# Sequence changes in a minibinder against a bacterial RPN8/RPN11 protein

The target is the bacterial proteasome lid subunit RPN8/RPN11, which contains a Jab1/MPN metalloenzyme (JAMM) motif.

Target sequence: MVKVSAEIIEQIKKHGEETYPEECCGVLIGKFSQDEKEIFEFLRIENSSESEKNRRFLITPENYLMAERYSREKNLDIVGFYHSHPDHPAKPSDYDREHALPFFSYFIVSVENGIAKEINSWVLKEDRSGFEFEEIEIKNKI

Starting binder sequence: MKKDYFEEAIKMLKGGPESDEEVIEFFEEHLEEFTEDEQDKLTYLILKRRGERFLEENKEEKNQ

All structures and binding outcomes here are computed predictions, untested by experiment.

## Helix 3 and the adjoining face of helix 2

The first mutant, Tyr44Gln + Leu47Tyr + Phe54Leu, is a poorer predicted binder than the starting design, which serves as the reference. All three changes lie in binder helix 3. Gln44 trades the tyrosine's contacts with target Phe57 and Leu101 for Leu58, Tyr47 meets target Leu101 instead of Phe57, and Leu54 loses target Phe32. Reduced hydrophobic cover of Phe57 is one possible cost.

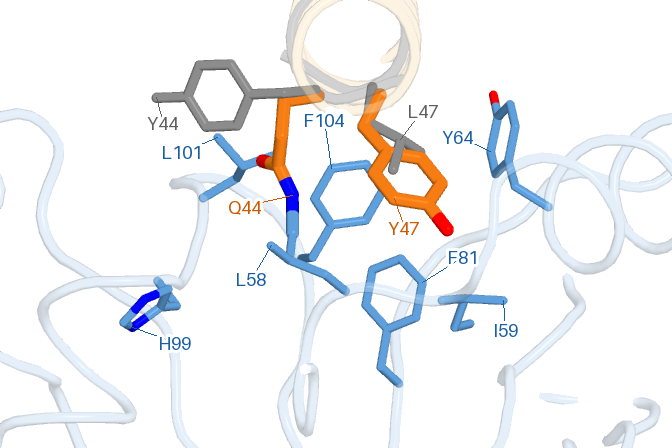
Leu47Tyr and Tyr44Gln (old side chains gray, new orange) with target residues in blue, including Leu58, Tyr64, Phe81 and Leu101. Throughout, dashed lines are the polar contacts of just the one model drawn; some don't hold up in repeat predictions, and the text doesn't count them.

Glu28Leu + Thr43Trp comes out far behind in the prediction, with no reliable binding pose. In the reference, Glu28 of helix 2 forms salt bridges with target Arg69 and Arg72, and Thr43 of helix 3 rests against target Tyr64. Leucine cannot pair with those charges, and tryptophan may be too bulky for the threonine's place.

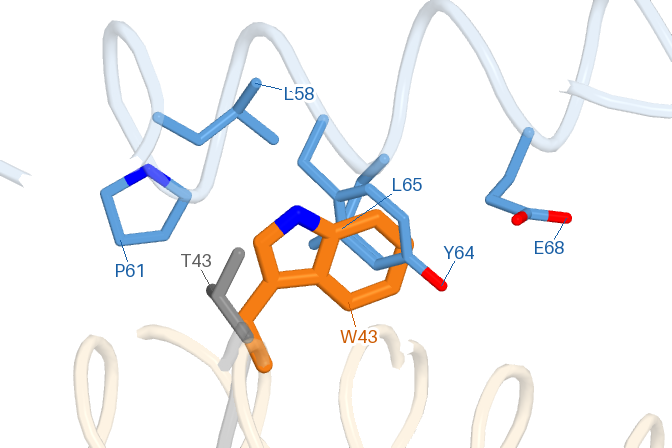
Thr43Trp laid onto the reference pose, with target Pro61, Tyr64 and Leu65.

Phe54His + Lys59Val + Lys62Gln leaves predicted binding about the same and is not kept. His54 retains the phenylalanine's contacts with target Phe32, Asp77 and Phe103. Binder positions 59 and 62 give up their salt bridges to target Glu126 and Asp35, respectively, which suggests that these pairs near the end of helix 3 contribute little.

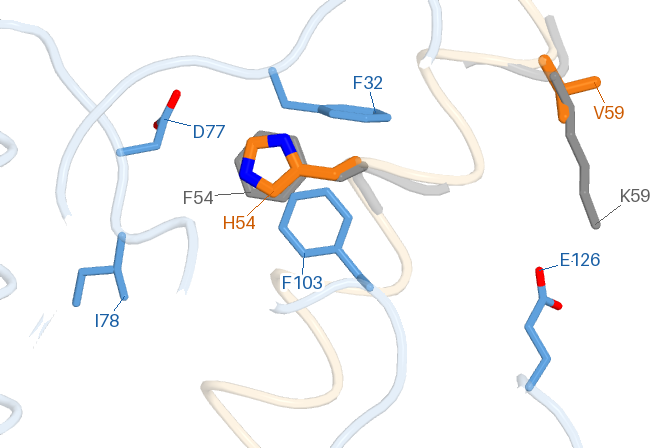
Phe54His and Lys59Val with target Phe32, Asp77, Phe103 and Glu126.

With Gln39His + Thr43Asp + Tyr44His, the design is far less likely to bind, by the model, and its placement is uncertain. The original helix 3 residues touch target Pro61, Tyr64 and the Phe57/Leu101 pair, respectively. This largely nonpolar surface may be poorly suited to a carboxylate and two polar rings.

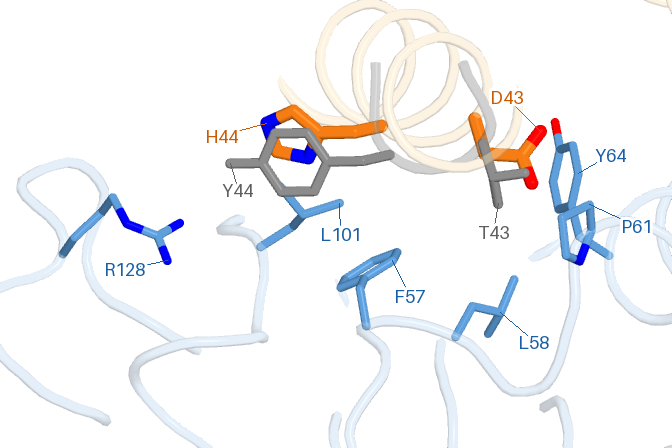
Thr43Asp and Tyr44His overlaid on the reference pose, with target Phe57, Pro61, Tyr64 and Leu101.

Ile46Phe + Arg50Lys + Phe54Tyr weakens the modelled interaction. Arg50, midway along helix 3, bridges target Glu68 and Asp77; lysine keeps only the Glu68 bridge and sits near the like charge of target Arg72. Phe46 adds a contact with Glu68, while Tyr54 hydrogen-bonds to Asp77 but leaves target Phe103. Poorer charge pairing and lost aromatic packing may outweigh the additions.

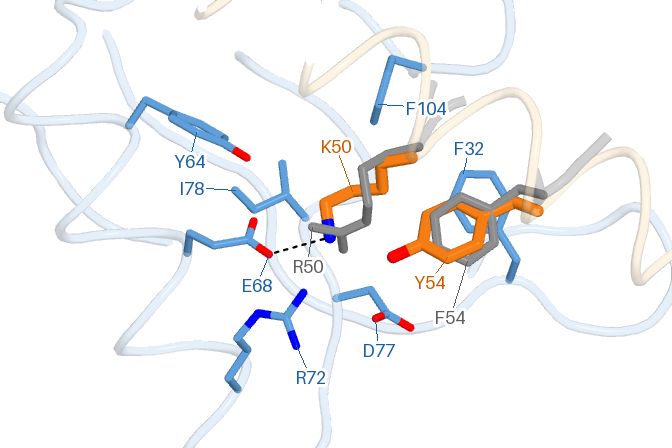
Phe54Tyr and Arg50Lys with target Phe32, Glu68, Arg72 and Asp77.

Glu25Ala + Gly51Asn is expected to hurt binding. Ala25 removes a helix 2 salt bridge to target Arg72. Gly51 in helix 3 only grazes target Phe103 and Phe104, whereas asparagine presses against Phe103 and hydrogen-bonds to the Pro102 backbone. Nearby binder residues Lys48, Phe54 and Leu55 all lose packing, so the added side chain may disturb the seating of the helix.

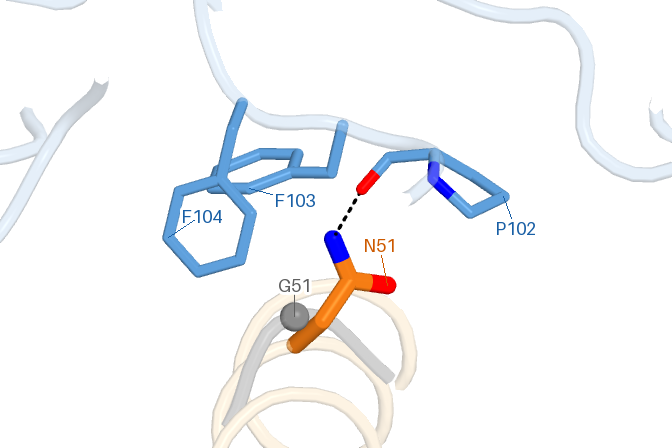
Gly51Asn with target Pro102, Phe103 and Phe104.

Phe54Trp + Glu61Asp is a poorer predicted binder. Trp54 keeps target Phe32 and Phe103 but loses Asp77, and Asp61 drops a marginal contact with target Gln34. One helical turn from the tryptophan, binder Asn58 loses its contact with Phe32 and its hydrogen bond to the target Asp35 backbone, perhaps because the larger ring displaces it.

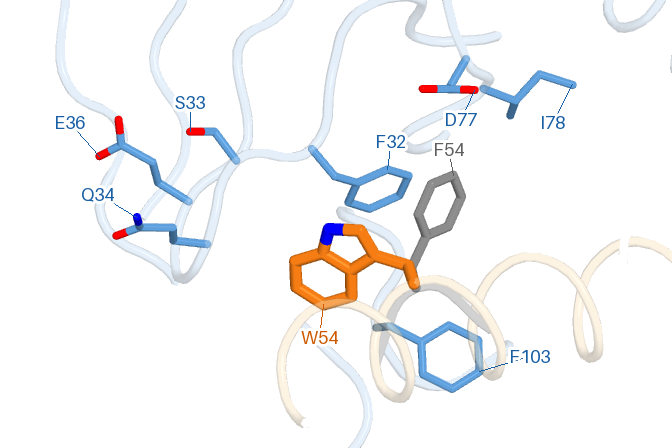
Phe54Trp with target Phe32, Gln34, Asp77 and Phe103.

Glu28Met + Lys62Arg comes out roughly level in the prediction, and the reference stands. Met28 replaces the glutamate's salt bridges with packing against target Glu68 and Arg69 while staying on Leu65. Arg62 preserves the bridge to target Asp35. A charge at binder position 28 therefore seems dispensable, at least when a long, flexible side chain takes over.

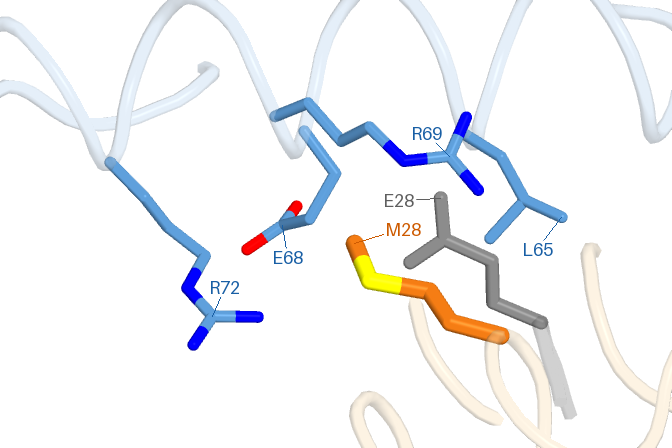
Glu28Met with target Leu65, Glu68, Arg69 and Arg72.

## Helix 3 along the target's aromatic surface

Arg50Ala + Gly51Glu is far less likely to bind, by the model, which finds no dependable pose. Alanine cannot make the arginine's salt bridges with target Glu68 and Asp77. Glutamate puts bulk and charge where glycine lay beside target Phe103 and Phe104. Either change could account for the result.

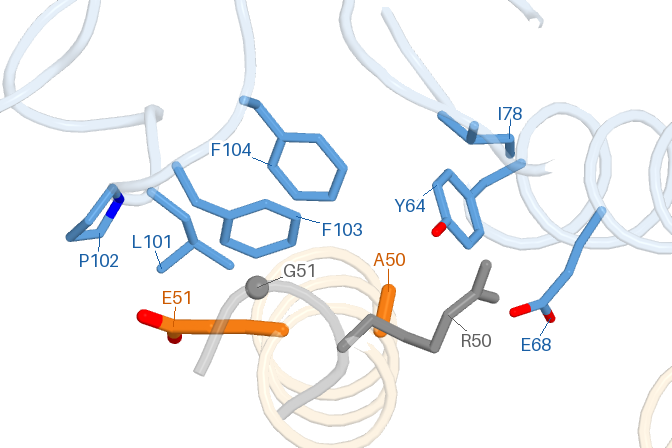
Arg50Ala and Gly51Glu with target Glu68, Phe103 and Phe104.

Glu28Met + Leu47Ile + Phe54Val falls far behind in the prediction and cannot be placed reliably. Met28 was tolerated earlier, which points toward the other two changes. Binder Leu47 normally nestles among target Phe57, Tyr64, Phe81 and Phe104, and isoleucine's earlier branch may fit that cluster badly. Valine at position 54 has much less reach than phenylalanine and is less favorable in a helix.

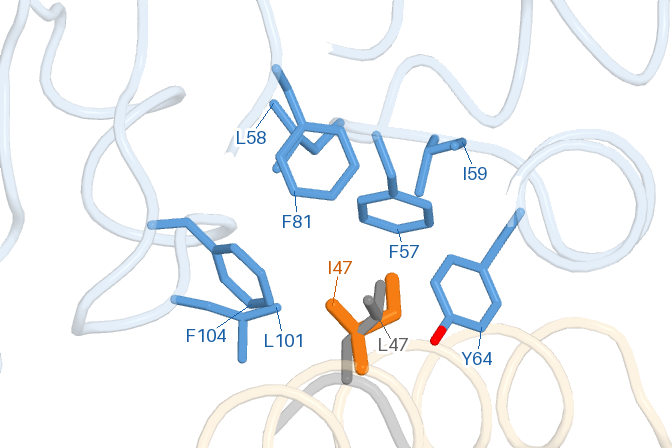
Leu47Ile with target Phe57, Tyr64, Phe81 and Phe104.

For Leu47Ser + Glu61Ile + Lys62His, the modelled interaction gets weaker. Ser47 touches target Tyr64, Leu101 and Phe104 but no longer reaches Phe57 or Phe81, so it probably underfills the aromatic cluster. Ile61 finds no lasting partner, and His62 loses the salt bridge to target Asp35, whose backbone also loses its bond to binder Asn58.

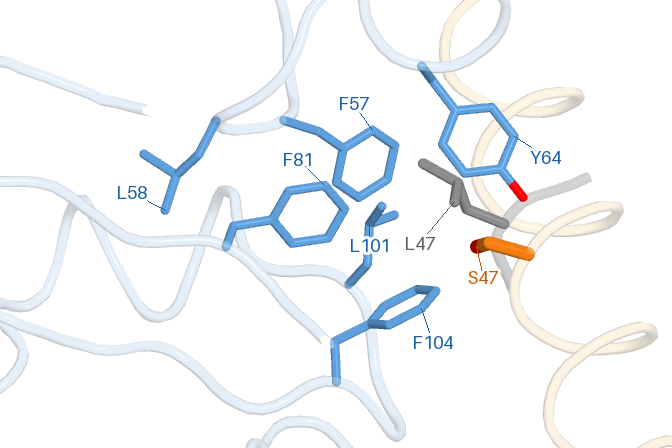
Leu47Ser with target Phe57, Tyr64, Phe81, Leu101 and Phe104.

Glu21Lys + Phe54Met is a better predicted binder and becomes the reference, so both changes carry forward. In helix 2, where Glu21 had no stable contact, Lys21 lies against target Arg72 despite their like charges. Met54 keeps target Asp77 and Phe103 but loses Phe32, and binder Glu61 gains a hydrogen bond to target Ser33. Flexible methionine may help the helix settle, but the contacts do not clearly explain the gain.

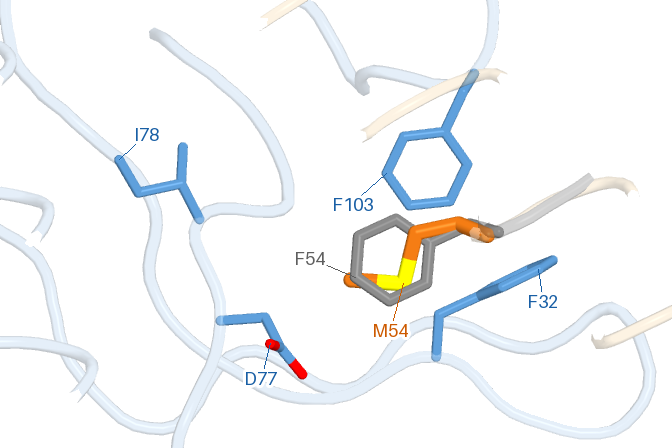
Phe54Met with target Phe32, Asp77, Ile78 and Phe103.

Glu36Gln + Asp40Phe + Gly51Tyr comes out far behind this reference in the prediction. Binder position 36 has no lasting contact either way, and Phe40 meets target Arg55, Thr60 and Pro61 where aspartate met Phe57. Tyr51 lies against target Phe103. Further along helix 3, hydrogen bonds to target Ser33 and the Asp35 backbone disappear, consistent with added bulk shifting the helix.

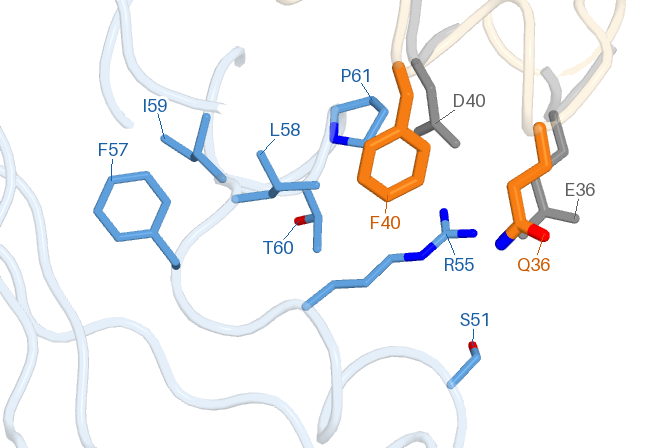
Asp40Phe and Glu36Gln with target Arg55, Phe57, Thr60 and Pro61.

Thr43Leu + Gly51Leu + Met54Val is expected to hurt binding greatly. Leu43 adds target Phe57 to its Tyr64 contact, Leu51 engages target Phe32, Phe103 and Phe104, and Val54 exchanges Phe103 for Phe32. Meanwhile binder Leu47 loses target Phe81, and binder Leu31 slips off target Leu65. The new hydrophobic contacts appear to come at the expense of the existing fit.

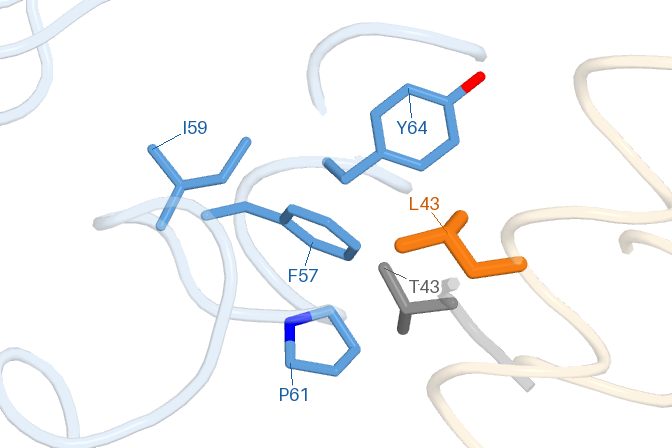
Thr43Leu with target Phe57, Ile59, Pro61 and Tyr64.

## Helix 2 and the flanks of helix 3

Glu28Asp + Leu31Ile + Asn58His is less likely to bind, by the model. Asp28 keeps target Leu65 and the Arg69 salt bridge, but Ile31 only brushes Leu65, against which leucine was packed. His58 still hydrogen-bonds to target Asp35, yet lacks the asparagine's bonds to the Gln34 and Asp35 backbone. A small amide may match this target loop better than a ring.

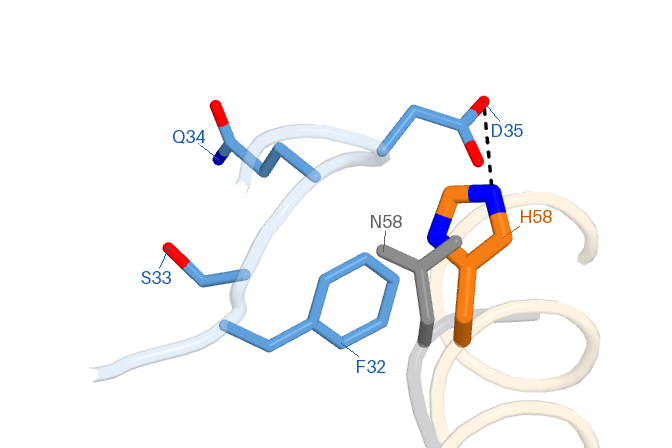
Asn58His with target Phe32, Ser33, Gln34 and Asp35.

Glu25Asp + Leu31Phe + Lys59Arg strengthens the modelled interaction, and all three changes enter the reference. Phe31 spreads across target Pro61, Glu62 and Leu65, where leucine reached only Leu65. Asp25 turns a glancing contact with target Arg72 into a salt bridge as binder Lys21 eases away from that arginine. Arg59 scarcely reaches target Glu126, so the helix 2 changes are the likelier contributors, though neither is tested alone.

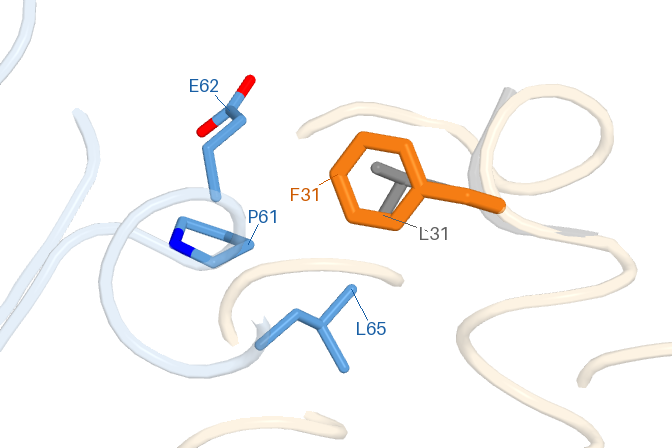
Leu31Phe with target Pro61, Glu62 and Leu65.

Lys21Pro + Phe27Leu + Leu55Asn is a much poorer predicted binder. Pro21 remains at the fringe of target Arg72, and Leu27 still touches target Leu65. Asn55 keeps target Phe103 but loses Glu126, while binder Lys48 and Met54 lose target Leu101 and Asp77, respectively. A polar amide may suit Phe103 poorly, and proline could disturb helix 2, but the contact changes are modest for so large a drop.

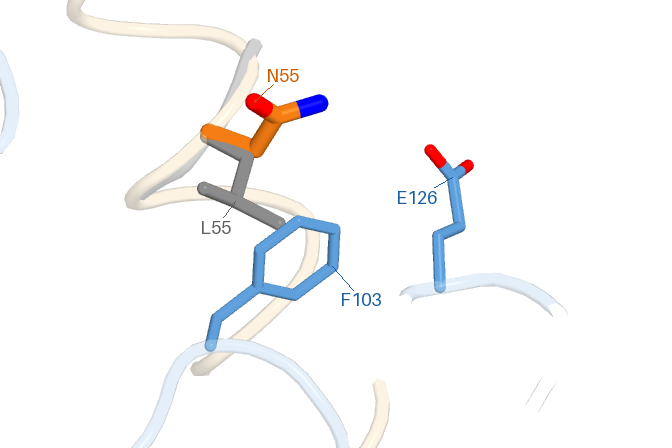
Leu55Asn with target Phe103 and Glu126.

With Phe31His + Thr43Ile + Met54Val, the modelled interaction gets far weaker. His31 holds none of the phenylalanine's contacts, suggesting that this site needs hydrophobicity more than a ring. Ile43 keeps target Pro61 and Tyr64, while Val54 leaves target Asp77 and Phe103 for Phe32. Binder Leu47 also loses target Phe81, and binder Arg50 its bridge to Asp77.

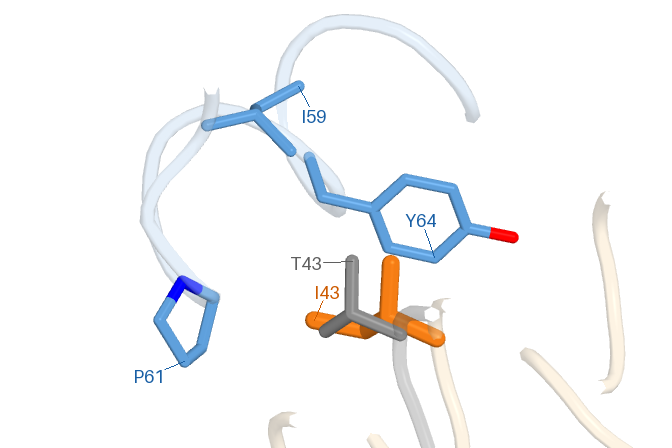
Thr43Ile with target Ile59, Pro61 and Tyr64.

Asp20Thr + Asp40Asn makes little difference to predicted binding and is not adopted. Position 20 in helix 2 has no persistent target contact with either side chain. Asn40 settles against target Pro61, which aspartate only skimmed, while binder Thr43 loses that same partner, in what may be an even exchange.

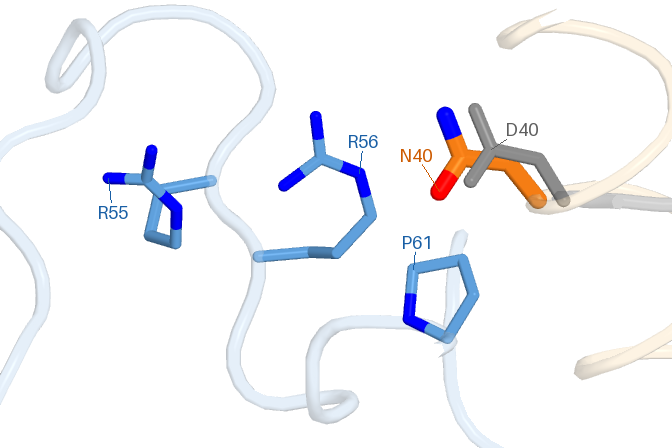
Asp40Asn with target Arg55, Arg56 and Pro61.

## The whole interface

The best design is Glu21Lys + Glu25Asp + Leu31Phe + Phe54Met + Lys59Arg. It is a far better predicted binder than the starting design, and its interface is modelled with confidence.

Final binder sequence: MKKDYFEEAIKMLKGGPESDKEVIDFFEEHFEEFTEDEQDKLTYLILKRRGERMLEENREEKNQ

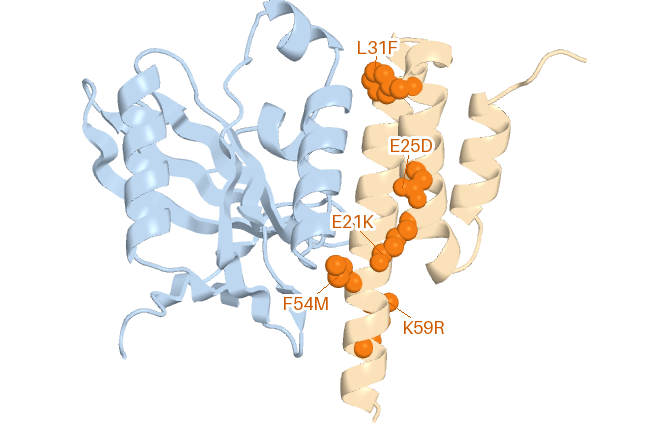
The final complex, with the target pale blue, the binder pale orange and side chains that differ from the start as orange spheres.

Every mutant combines changes, so preferences at single positions are inferences. In helix 3, the predictions favor Leu47 among target Tyr64, Phe81 and Phe104, flanked by small residues, Thr43 and Gly51. They also favor Tyr44 against target Leu101, Arg50 paired with target Asp77, nonpolar Met54 and Leu55 on target Phe103, and the Asn58 amide bonded to the target backbone at Gln34 and Asp35. In helix 2, they favor hydrophobic rings, Phe27 and Phe31, over target Leu65, and an acidic residue at position 25 facing target Arg72.

Binder positions 20, 28, 40, 59 and 62 accept at least some substitutions, and position 54 tolerates histidine. The predictions disfavor every tested mutant that replaces Thr43, Leu47, Arg50 or Gly51, or that puts valine at position 54. They favor preserving the close fit at the center of helix 3 and placing extra hydrophobic bulk at position 31 of helix 2.